# A nanobody against a DUF3127 domain-containing protein

The target, a DUF3127 domain-containing protein from the PVC group: MAAIYEYTGVVEKVLQLQTFASGFTKRDVVMTDDVGAESKWPNHIAFTFKKDAASMLDTVREGQRAKIRFAIDGREWTNPQGQVKYFTDLTGLKIEVLNADGSSTEPVPAPAEPDFPEDAGAIDDMPF

The starting nanobody, numbered sequentially along its chain: EVQLVESGGGLVQPGGSLRLSCTTSTSIRRFLLVGWYRQAPGKQRELVASIDSDGDTSYADSMKGRFTISRDNARNTVFLEMNNLTTEDTAVYYCNAYEYISAGNVEQYWGQGTQVTVSS

Modelled complex:
Amino acid sequence: MAAIYEYTGVVEKVLQLQTFASGFTKRDVVMTDDVGAESKWPNHIAFTFKKDAASMLDTVREGQRAKIRFAIDGREWTNPQGQVKYFTDLTGLKIEVLNADGSSTEPVPAPAEPDFPEDAGAIDDMPF
Amino acid sequence: EVQLVESGGGLVQPGGSLRLSCTTSTSIRRFLLVGWYRQAPGKQRELVASIDSDGDTSYADSMKGRFTISRDNARNTVFLEMNNLTTEDTAVYYCNAYEYISAGNVEQYWGQGTQVTVSS
Repeated sequence: MAAIYEYTGVVEKVLQLQTFASGFTKRDVVMTDDVGAESKWPNHIAFTFKKDAASMLDTVREGQRAKIRFAIDGREWTNPQGQVKYFTDLTGLKIEVLNADGSSTEPVPAPAEPDFPEDAGAIDDMPF
Repeated sequence: EVQLVESGGGLVQPGGSLRLSCTTSTSIRRFLLVGWYRQAPGKQRELVASIDSDGDTSYADSMKGRFTISRDNARNTVFLEMNNLTTEDTAVYYCNAYEYISAGNVEQYWGQGTQVTVSS
């Protein structure tokens, strides 16, 4: 299992959902530093929310402060001439919008809650 | 949606030259590799030349020395300069591009093709 990381920052841009011929879907969010627009060298970090995870960005707006849990994925691709290229992806697993008072706001779950008591385990809601 | 549009094909005499253009609807910097393939009647499609995002080129052995691939990032265009053409170069020439999407997924795009006819 890949290691899980966290990044906290400001939402710079929420890109539109992209759908490819294969049926693969993704949505990127670009994050920048928590230090505001006056940074000399601000980060512009794209996190990719794939397939069903893309819907987590539906309620995310530019300018919000948010925390992203993500994995680092390393991939290779061999072109038709046999040359190998390597890629690193930041795969978004969860995003949590932070309020100005430091509390988090999470989407309301679907109304159908289970009738059974919740398990005692402290499992984060990371369905990936 | 990514579109690749070829132009510059036509009729040319043996020994002549043509320059093909492939213009992309998006920034050409998005592509890992852009290349030219050709297909003559009754033959399989074959690679002619390719150029990657670093400007590194590759050529099929039979095109070596006669064809030159280049790119103009500002115009979102890849060129194929073809010299010393023979009747064996008669084919439909297709632009092809590969784009990295995510998680090991690479999308492939094809143009509609442009006809090159070498005839005396």

All structures and binding effects here are inferred by computation, not observed in experiments.

## CDR3 and the target's Phe20 and Asp89

The binder's Glu99, in CDR3, has no lasting target contact. Would the E99L variant bind better or worse than the starting design? Better, by prediction, and it becomes the incumbent, the design to beat. Leu99 rests against the target's Phe20, whose ring probably suits a hydrocarbon neighbour better than a charged one.

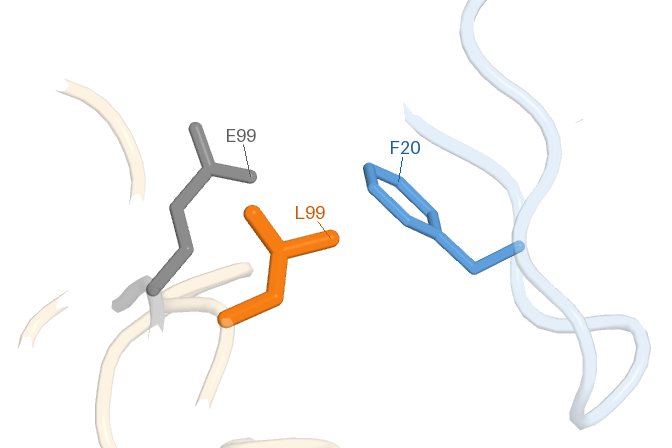
E99L beside the target's Phe20, with the old side chain gray, the new one orange and target residues blue. Dashes in these pictures mark polar contacts in a single prediction; the text counts only contacts that most of the models share.

In CDR3, Ala103 meets the target's Asp73, Arg75 and Asp89, while Asn105 grazes its Phe24. Is binding impaired by A103I with N105W? Yes, it is predicted to be. Ile103 adds the target's Gly74 and Phe87, and Trp105 reaches its Ser22. The extra hydrophobic bulk may fit these largely polar surroundings poorly.

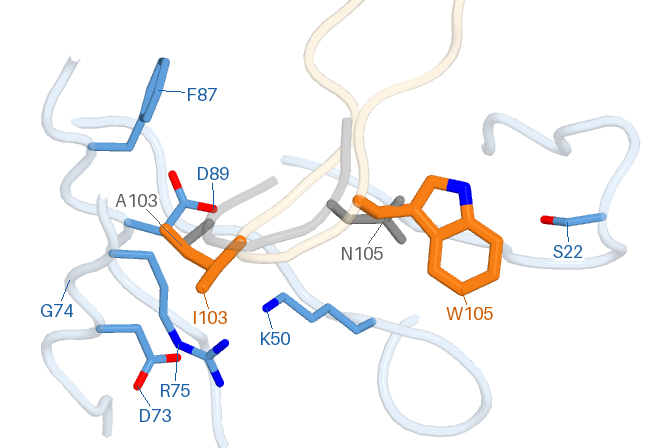
A103I and N105W with target residues including Ser22, Asp73, Arg75 and Asp89.

CDR3's Leu99 and Tyr109 lie against the target's Phe20 and Ala21, respectively. Is L99I with Y109L an improvement or a regression? A predicted regression. The variant cannot be placed reliably on the target, so contacts offer no explanation.

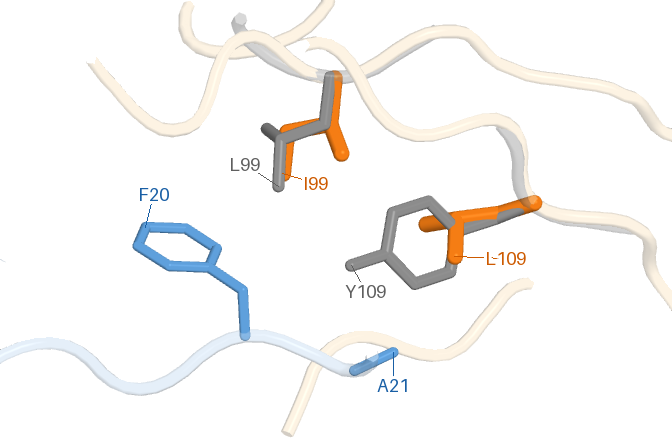
L99I and Y109L overlaid on the earlier pose, near the target's Phe20 and Ala21.

## CDR2 and the target's Lys85

In CDR2, Ser50 brushes the target's Gln81, and Asp52 forms a salt bridge with its Lys85. Is the variant with S50D and D52G going to bind worse? Yes, according to the prediction. Asp50 hydrogen-bonds to that glutamine, but Gly52 loses touch with the target. Giving up the salt bridge with nothing in its place is a plausible cost.

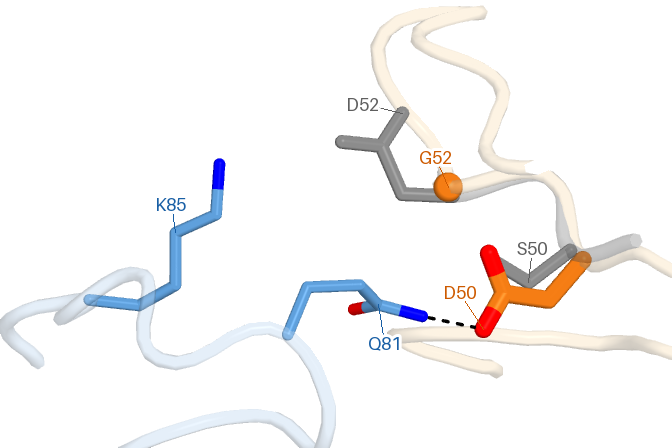
S50D and D52G with the target's Gln81 and Lys85.

## CDR3 and the target's Trp77

The binder's Asn105 skims the target's Phe24, and Val106 leans on its Trp77. What is the effect of N105V with V106T? Neutral: predicted binding is about the same, and the incumbent stays. Val105 sits more fully against the phenylalanine, while Thr106, shaped much like valine, keeps the tryptophan contact.

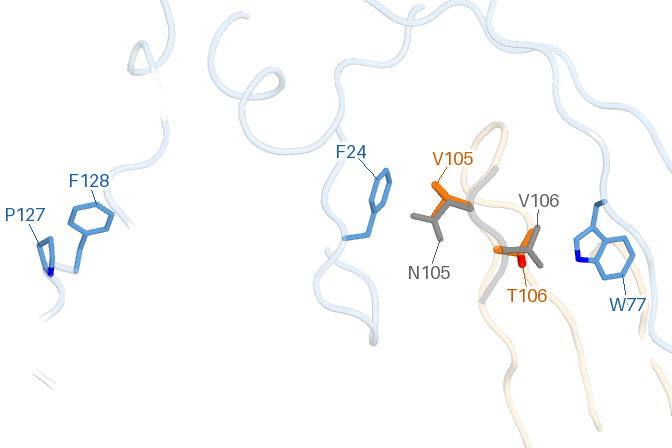
N105V and V106T with target residues including Phe24 and Trp77.

The binder's Tyr98 covers the target's Trp77 and Pro80, and Tyr109 meets its Ala21. Does Y98S with Y109L improve the fit? No, predicted binding is far worse, and no dependable complex emerges. Removing two rings may cost both contact surface and support for CDR3.

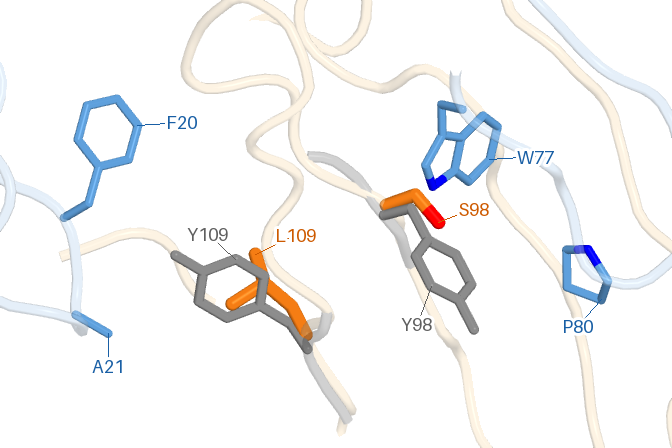
Y98S and Y109L with the target's Phe20, Ala21, Trp77 and Pro80.

## CDR2 and CDR3 along the target's strands

The binder's Asp52 pairs with the target's Lys85. Its Ile101 touches the target's Phe20 and Phe24, with a backbone hydrogen bond to Lys26. Would D52W with I101V bind better or worse than the incumbent? Better, as modelled, and both substitutions carry forward. Val101 keeps the same partners. Trp52 spreads across the target's Trp77, Asn79, Gln83 and Lys85, hydrogen-bonding to Gln83, while the binder's Asp56 gains a salt bridge to the lysine. The broad ring probably adds buried surface without leaving that charge unpaired.

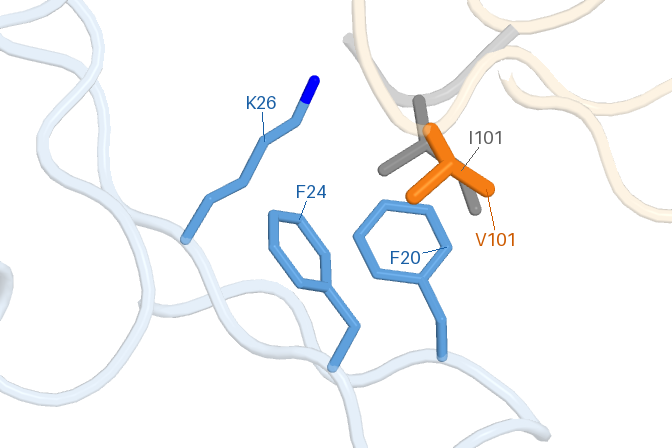
I101V with the target's Phe20, Phe24 and Lys26.

The binder's Ser58, in CDR2, and Tyr109 only graze the target's Gln83 and Ala21, respectively. Is binding impaired by S58R with Y109Q? Yes, severely, in the prediction. Arg58 presses against the glutamine, which loses its hydrogen bond to the binder's Trp52, and Gln109 makes no persistent contact. Crowding in CDR2 or loss of the tyrosine ring could be responsible.

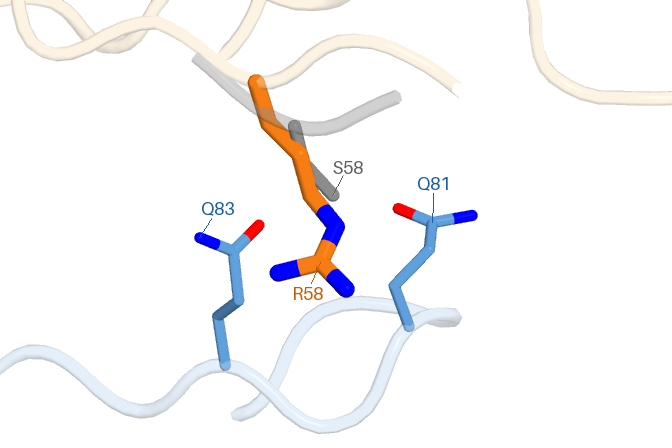
S58R with the target's Gln81 and Gln83.

CDR3's Gly104 passes lightly over the target's Arg75, Glu76 and Trp77. Is G104S an improvement or a regression? A computed regression. Ser104 brushes only the arginine. So small a contact change explains little, but the loop may need a backbone bend that glycine adopts most easily.

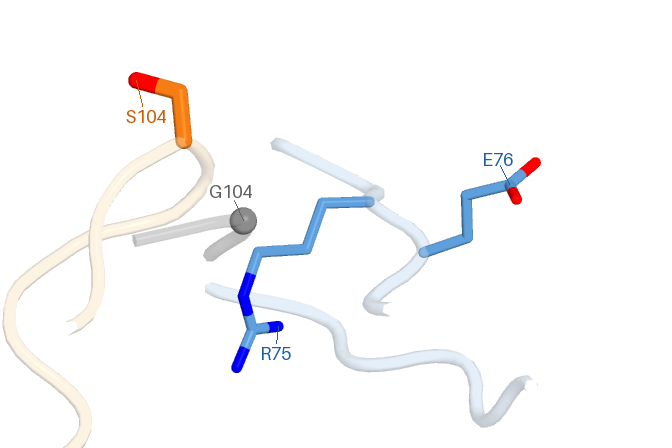
G104S with the target's Arg75 and Glu76.

The binder's Tyr100 lies on the target's Phe87 and hydrogen-bonds to its Asp89, while Val101 meets its Phe20, Phe24 and Lys26. Is Y100S with V101I going to bind worse? No, about equally by prediction, so the incumbent remains. Ser100 loses both tyrosine contacts, and Ile101 keeps the valine's. The binder's Ala103 now nestles against the target's Phe87, Thr88 and Asp89, which may compensate.

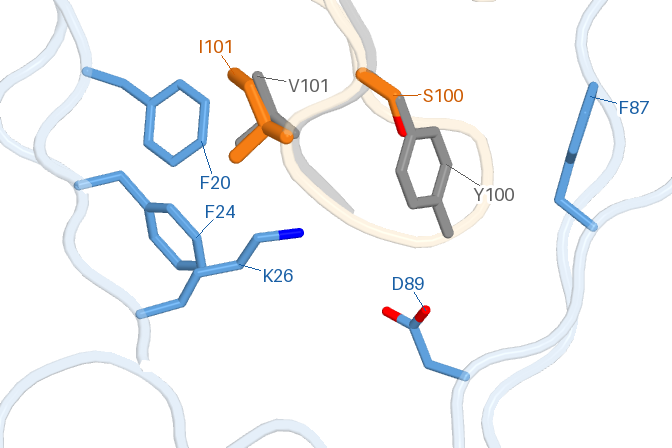
Y100S and V101I with the target's Phe20, Phe24, Lys26, Phe87 and Asp89.

The binder's Tyr98 rests on the target's Trp77 and Pro80, and Tyr109 just reaches its Ala21. What is the effect of Y98T with Y109L? Very unfavourable for predicted binding, with no trustworthy placement on the target. Threonine probably cannot replace a ring here, though Y109L accompanies it, as it does Y98S, and could share the blame.

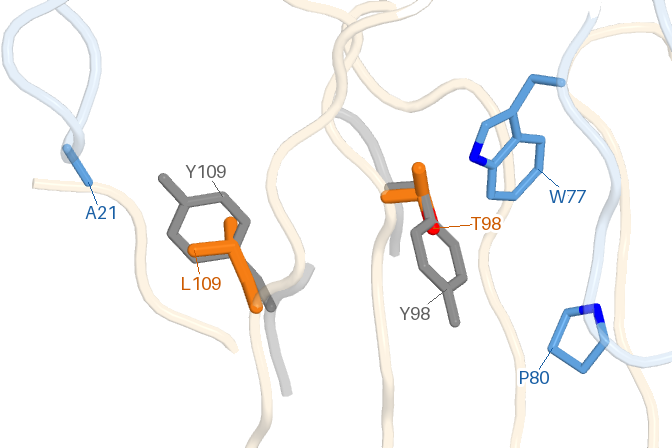
Y98T and Y109L with the target's Ala21, Trp77 and Pro80.

CDR2's Trp52 spans the target's Trp77, Asn79, Gln83 and Lys85. Does W52N improve complementarity? No, modelled binding worsens. Asn52 holds none of these contacts, the nanobody shifts, and its Asp54 and Asp56 lose their salt bridges to the lysine. This lone substitution suggests that the large ring steadies CDR2 on the target.

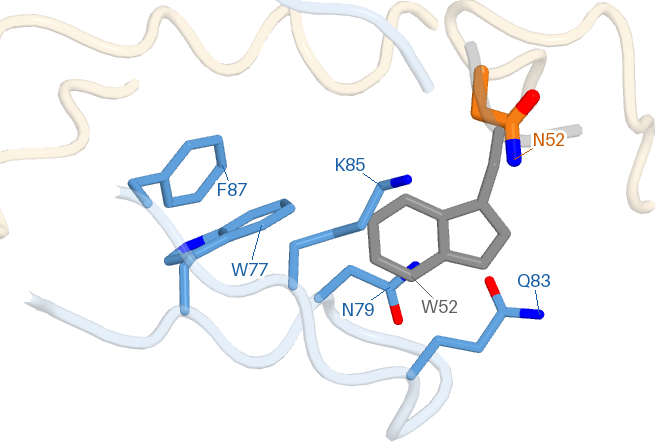
W52N with the target's Trp77, Asn79, Gln83, Lys85 and Phe87.

## The middle of CDR3 and the target's Arg75

The binder's Ala103 touches the target's Asp73 and Arg75, and its backbone hydrogen-bonds to the target's Asp89. Would A103N bind better or worse? Neither: the prediction is about level, and the incumbent stands. Asn103 keeps the backbone bond and arginine contact and adds a hydrogen bond to the target's Lys50. An exposed bond like this may gain little over bonding to water.

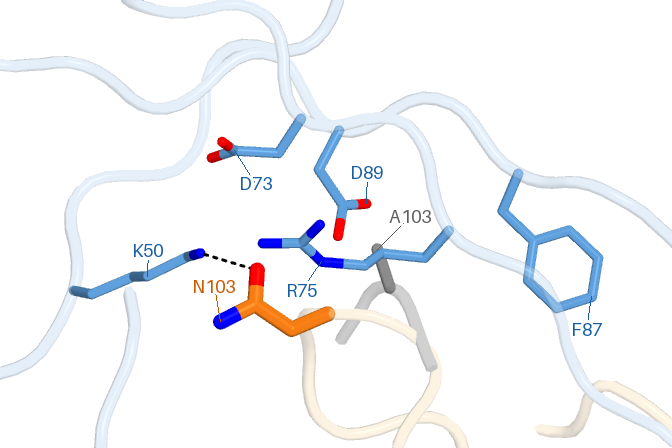
A103N with the target's Lys50, Asp73, Arg75, Phe87 and Asp89.

The binder's Val101 sits against the target's Phe20 and Phe24, with a backbone hydrogen bond to its Lys26. Is binding impaired by V101P? Yes, heavily, as computed. Pro101 trades all three partners for the target's Arg75. The binder's Ser102 finds new hydrogen bonds, but Ala103 loses its backbone bond to the target's Asp89. Proline, rigid and lacking a backbone NH, probably breaks the alignment that valine and isoleucine both allow.

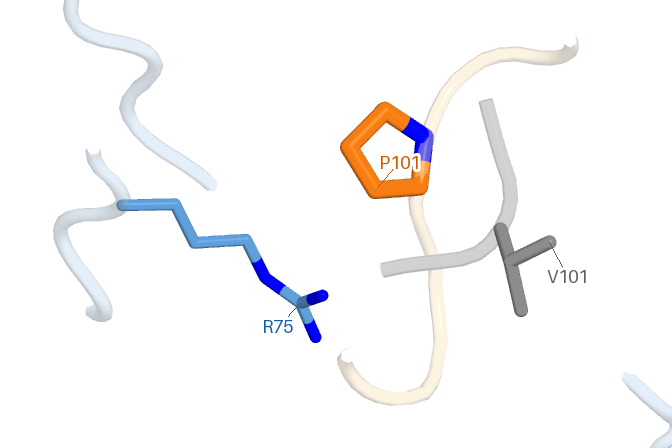
V101P near the target's Arg75, with the old binder overlaid on the new pose.

## Around the target's Trp77 and Gln83

CDR1's Leu32 contacts the target's Trp77 and Phe87, and CDR3's Val106 shares that tryptophan. Is L32E with V106E an improvement or a regression? A regression, the prediction says. Glu32 gains a salt bridge to the target's Arg75 and Glu106 a hydrogen bond to its Trp77, but the binder's Tyr100 loses the target's Phe87 and Asp89. Shielding two charges from water against aromatic rings may cost more than the new bonds return.

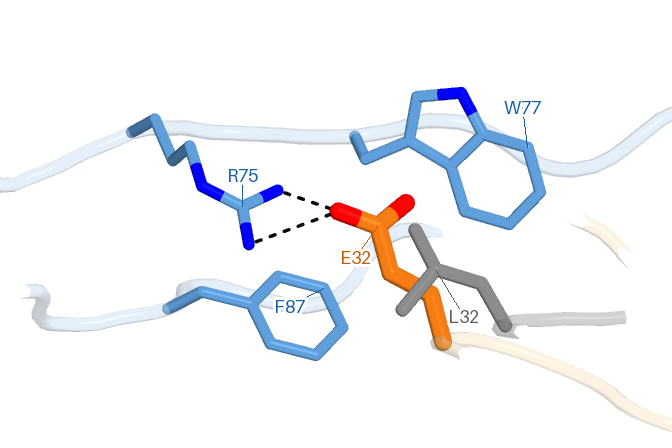
L32E with the target's Arg75, Trp77 and Phe87.

The binder's Tyr98 meets the target's Trp77 and Pro80, while Gly104 skirts its Arg75 through Trp77. Is Y98F with G104P going to bind worse? Yes, it is expected to. Phe98 keeps both ring contacts, whereas Pro104 falls away from the target. Given the G104S result, losing glycine is the likelier cause.

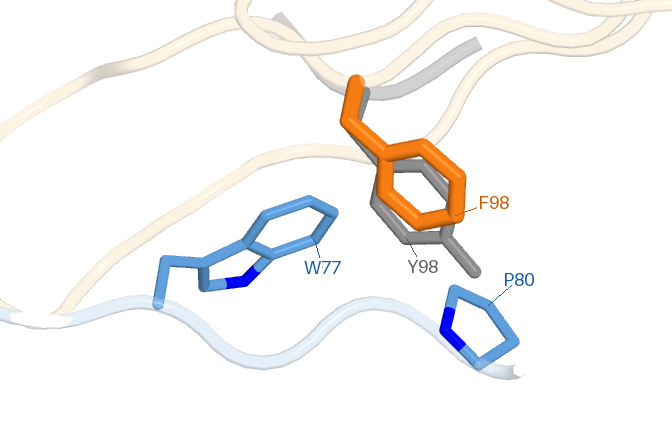
Y98F with the target's Trp77 and Pro80.

In CDR3, Val106 touches the target's Trp77, and Gln108 has no stable target partner. What is the effect of V106A with Q108E? Strongly favourable: predicted binding improves greatly, and this variant becomes the incumbent. Ala106 still meets the tryptophan, and Glu108 stays out of contact. The binder's Ala103 gains the target's Phe87 and Thr88, and Ser58 replaces Trp52 in hydrogen-bonding to the target's Gln83. A smaller side chain may let the loop settle, but the contacts do not account for so large a gain or show which substitution provides it.

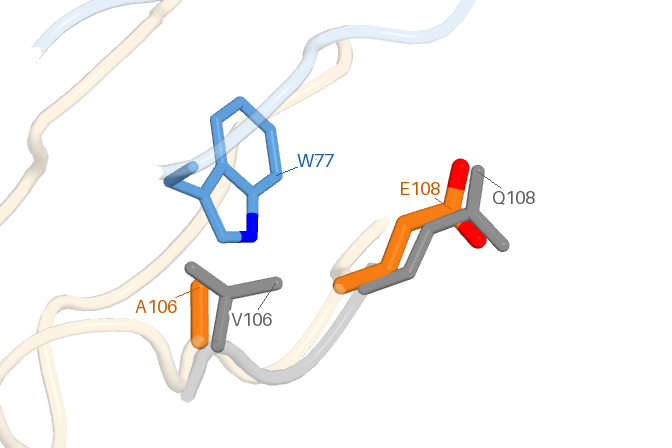
V106A and Q108E with the target's Trp77.

The binder's Ser58 hydrogen-bonds to the target's Gln83, and Leu99 lies against its Phe20. Does S58T with L99G improve complementarity? No, predicted binding falls sharply, and the complex has no convincing arrangement. Losing leucine's hydrophobic contact is a likely cause, although threonine's added methyl may also matter.

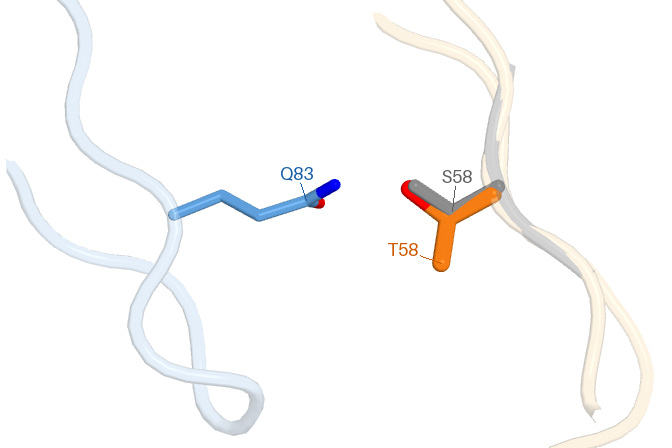
S58T overlaid on the earlier pose, beside the target's Gln83.

## What the target wants from a binder

The best design carries D52W, E99L, I101V, V106A and Q108E, and is predicted to bind far better than the start, with a confidently modelled interface: EVQLVESGGGLVQPGGSLRLSCTTSTSIRRFLLVGWYRQAPGKQRELVASIWSDGDTSYADSMKGRFTISRDNARNTVFLEMNNLTTEDTAVYYCNAYLYVSAGNAEEYWGQGTQVTVSS

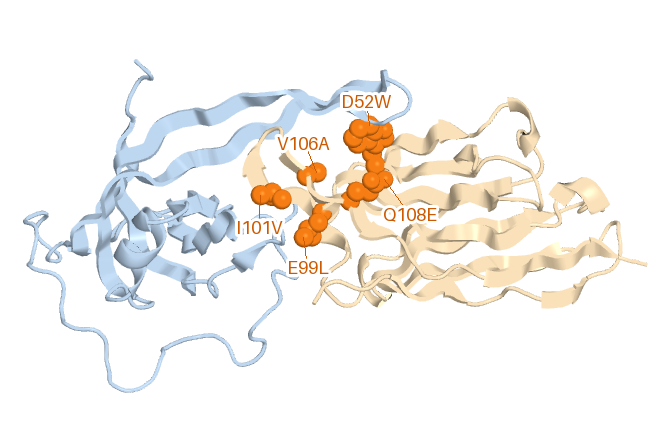
The final complex, with the target pale blue, the binder pale orange and side chains that differ from the start as orange spheres.

The predictions favour hydrophobic cover for the target's exposed rings. Its Phe20 and Phe24 are served by Leu99 and valine or isoleucine at binder position 101. Its Trp77 is surrounded by the binder's Leu32, Leu33, Trp52, Tyr98 and Ala106. Polar contacts complete the interface: binder backbone at 101 and 103 bonds to the target's Lys26 and Asp89, while CDR2's Asp54 and Asp56 pair with the target's Lys85 and Ser58 with its Gln83.

The predictions also favour keeping the binder's Gly104, and they tolerate alanine or asparagine at 103. They disfavour proline at 101, asparagine in place of Trp52, and glutamates at 32 and 106 together. Every variant that replaces Tyr109 or removes the ring at 98 fares worse, though always alongside another substitution. A new hydrogen bond or salt bridge is, by itself, no assurance of better predicted binding.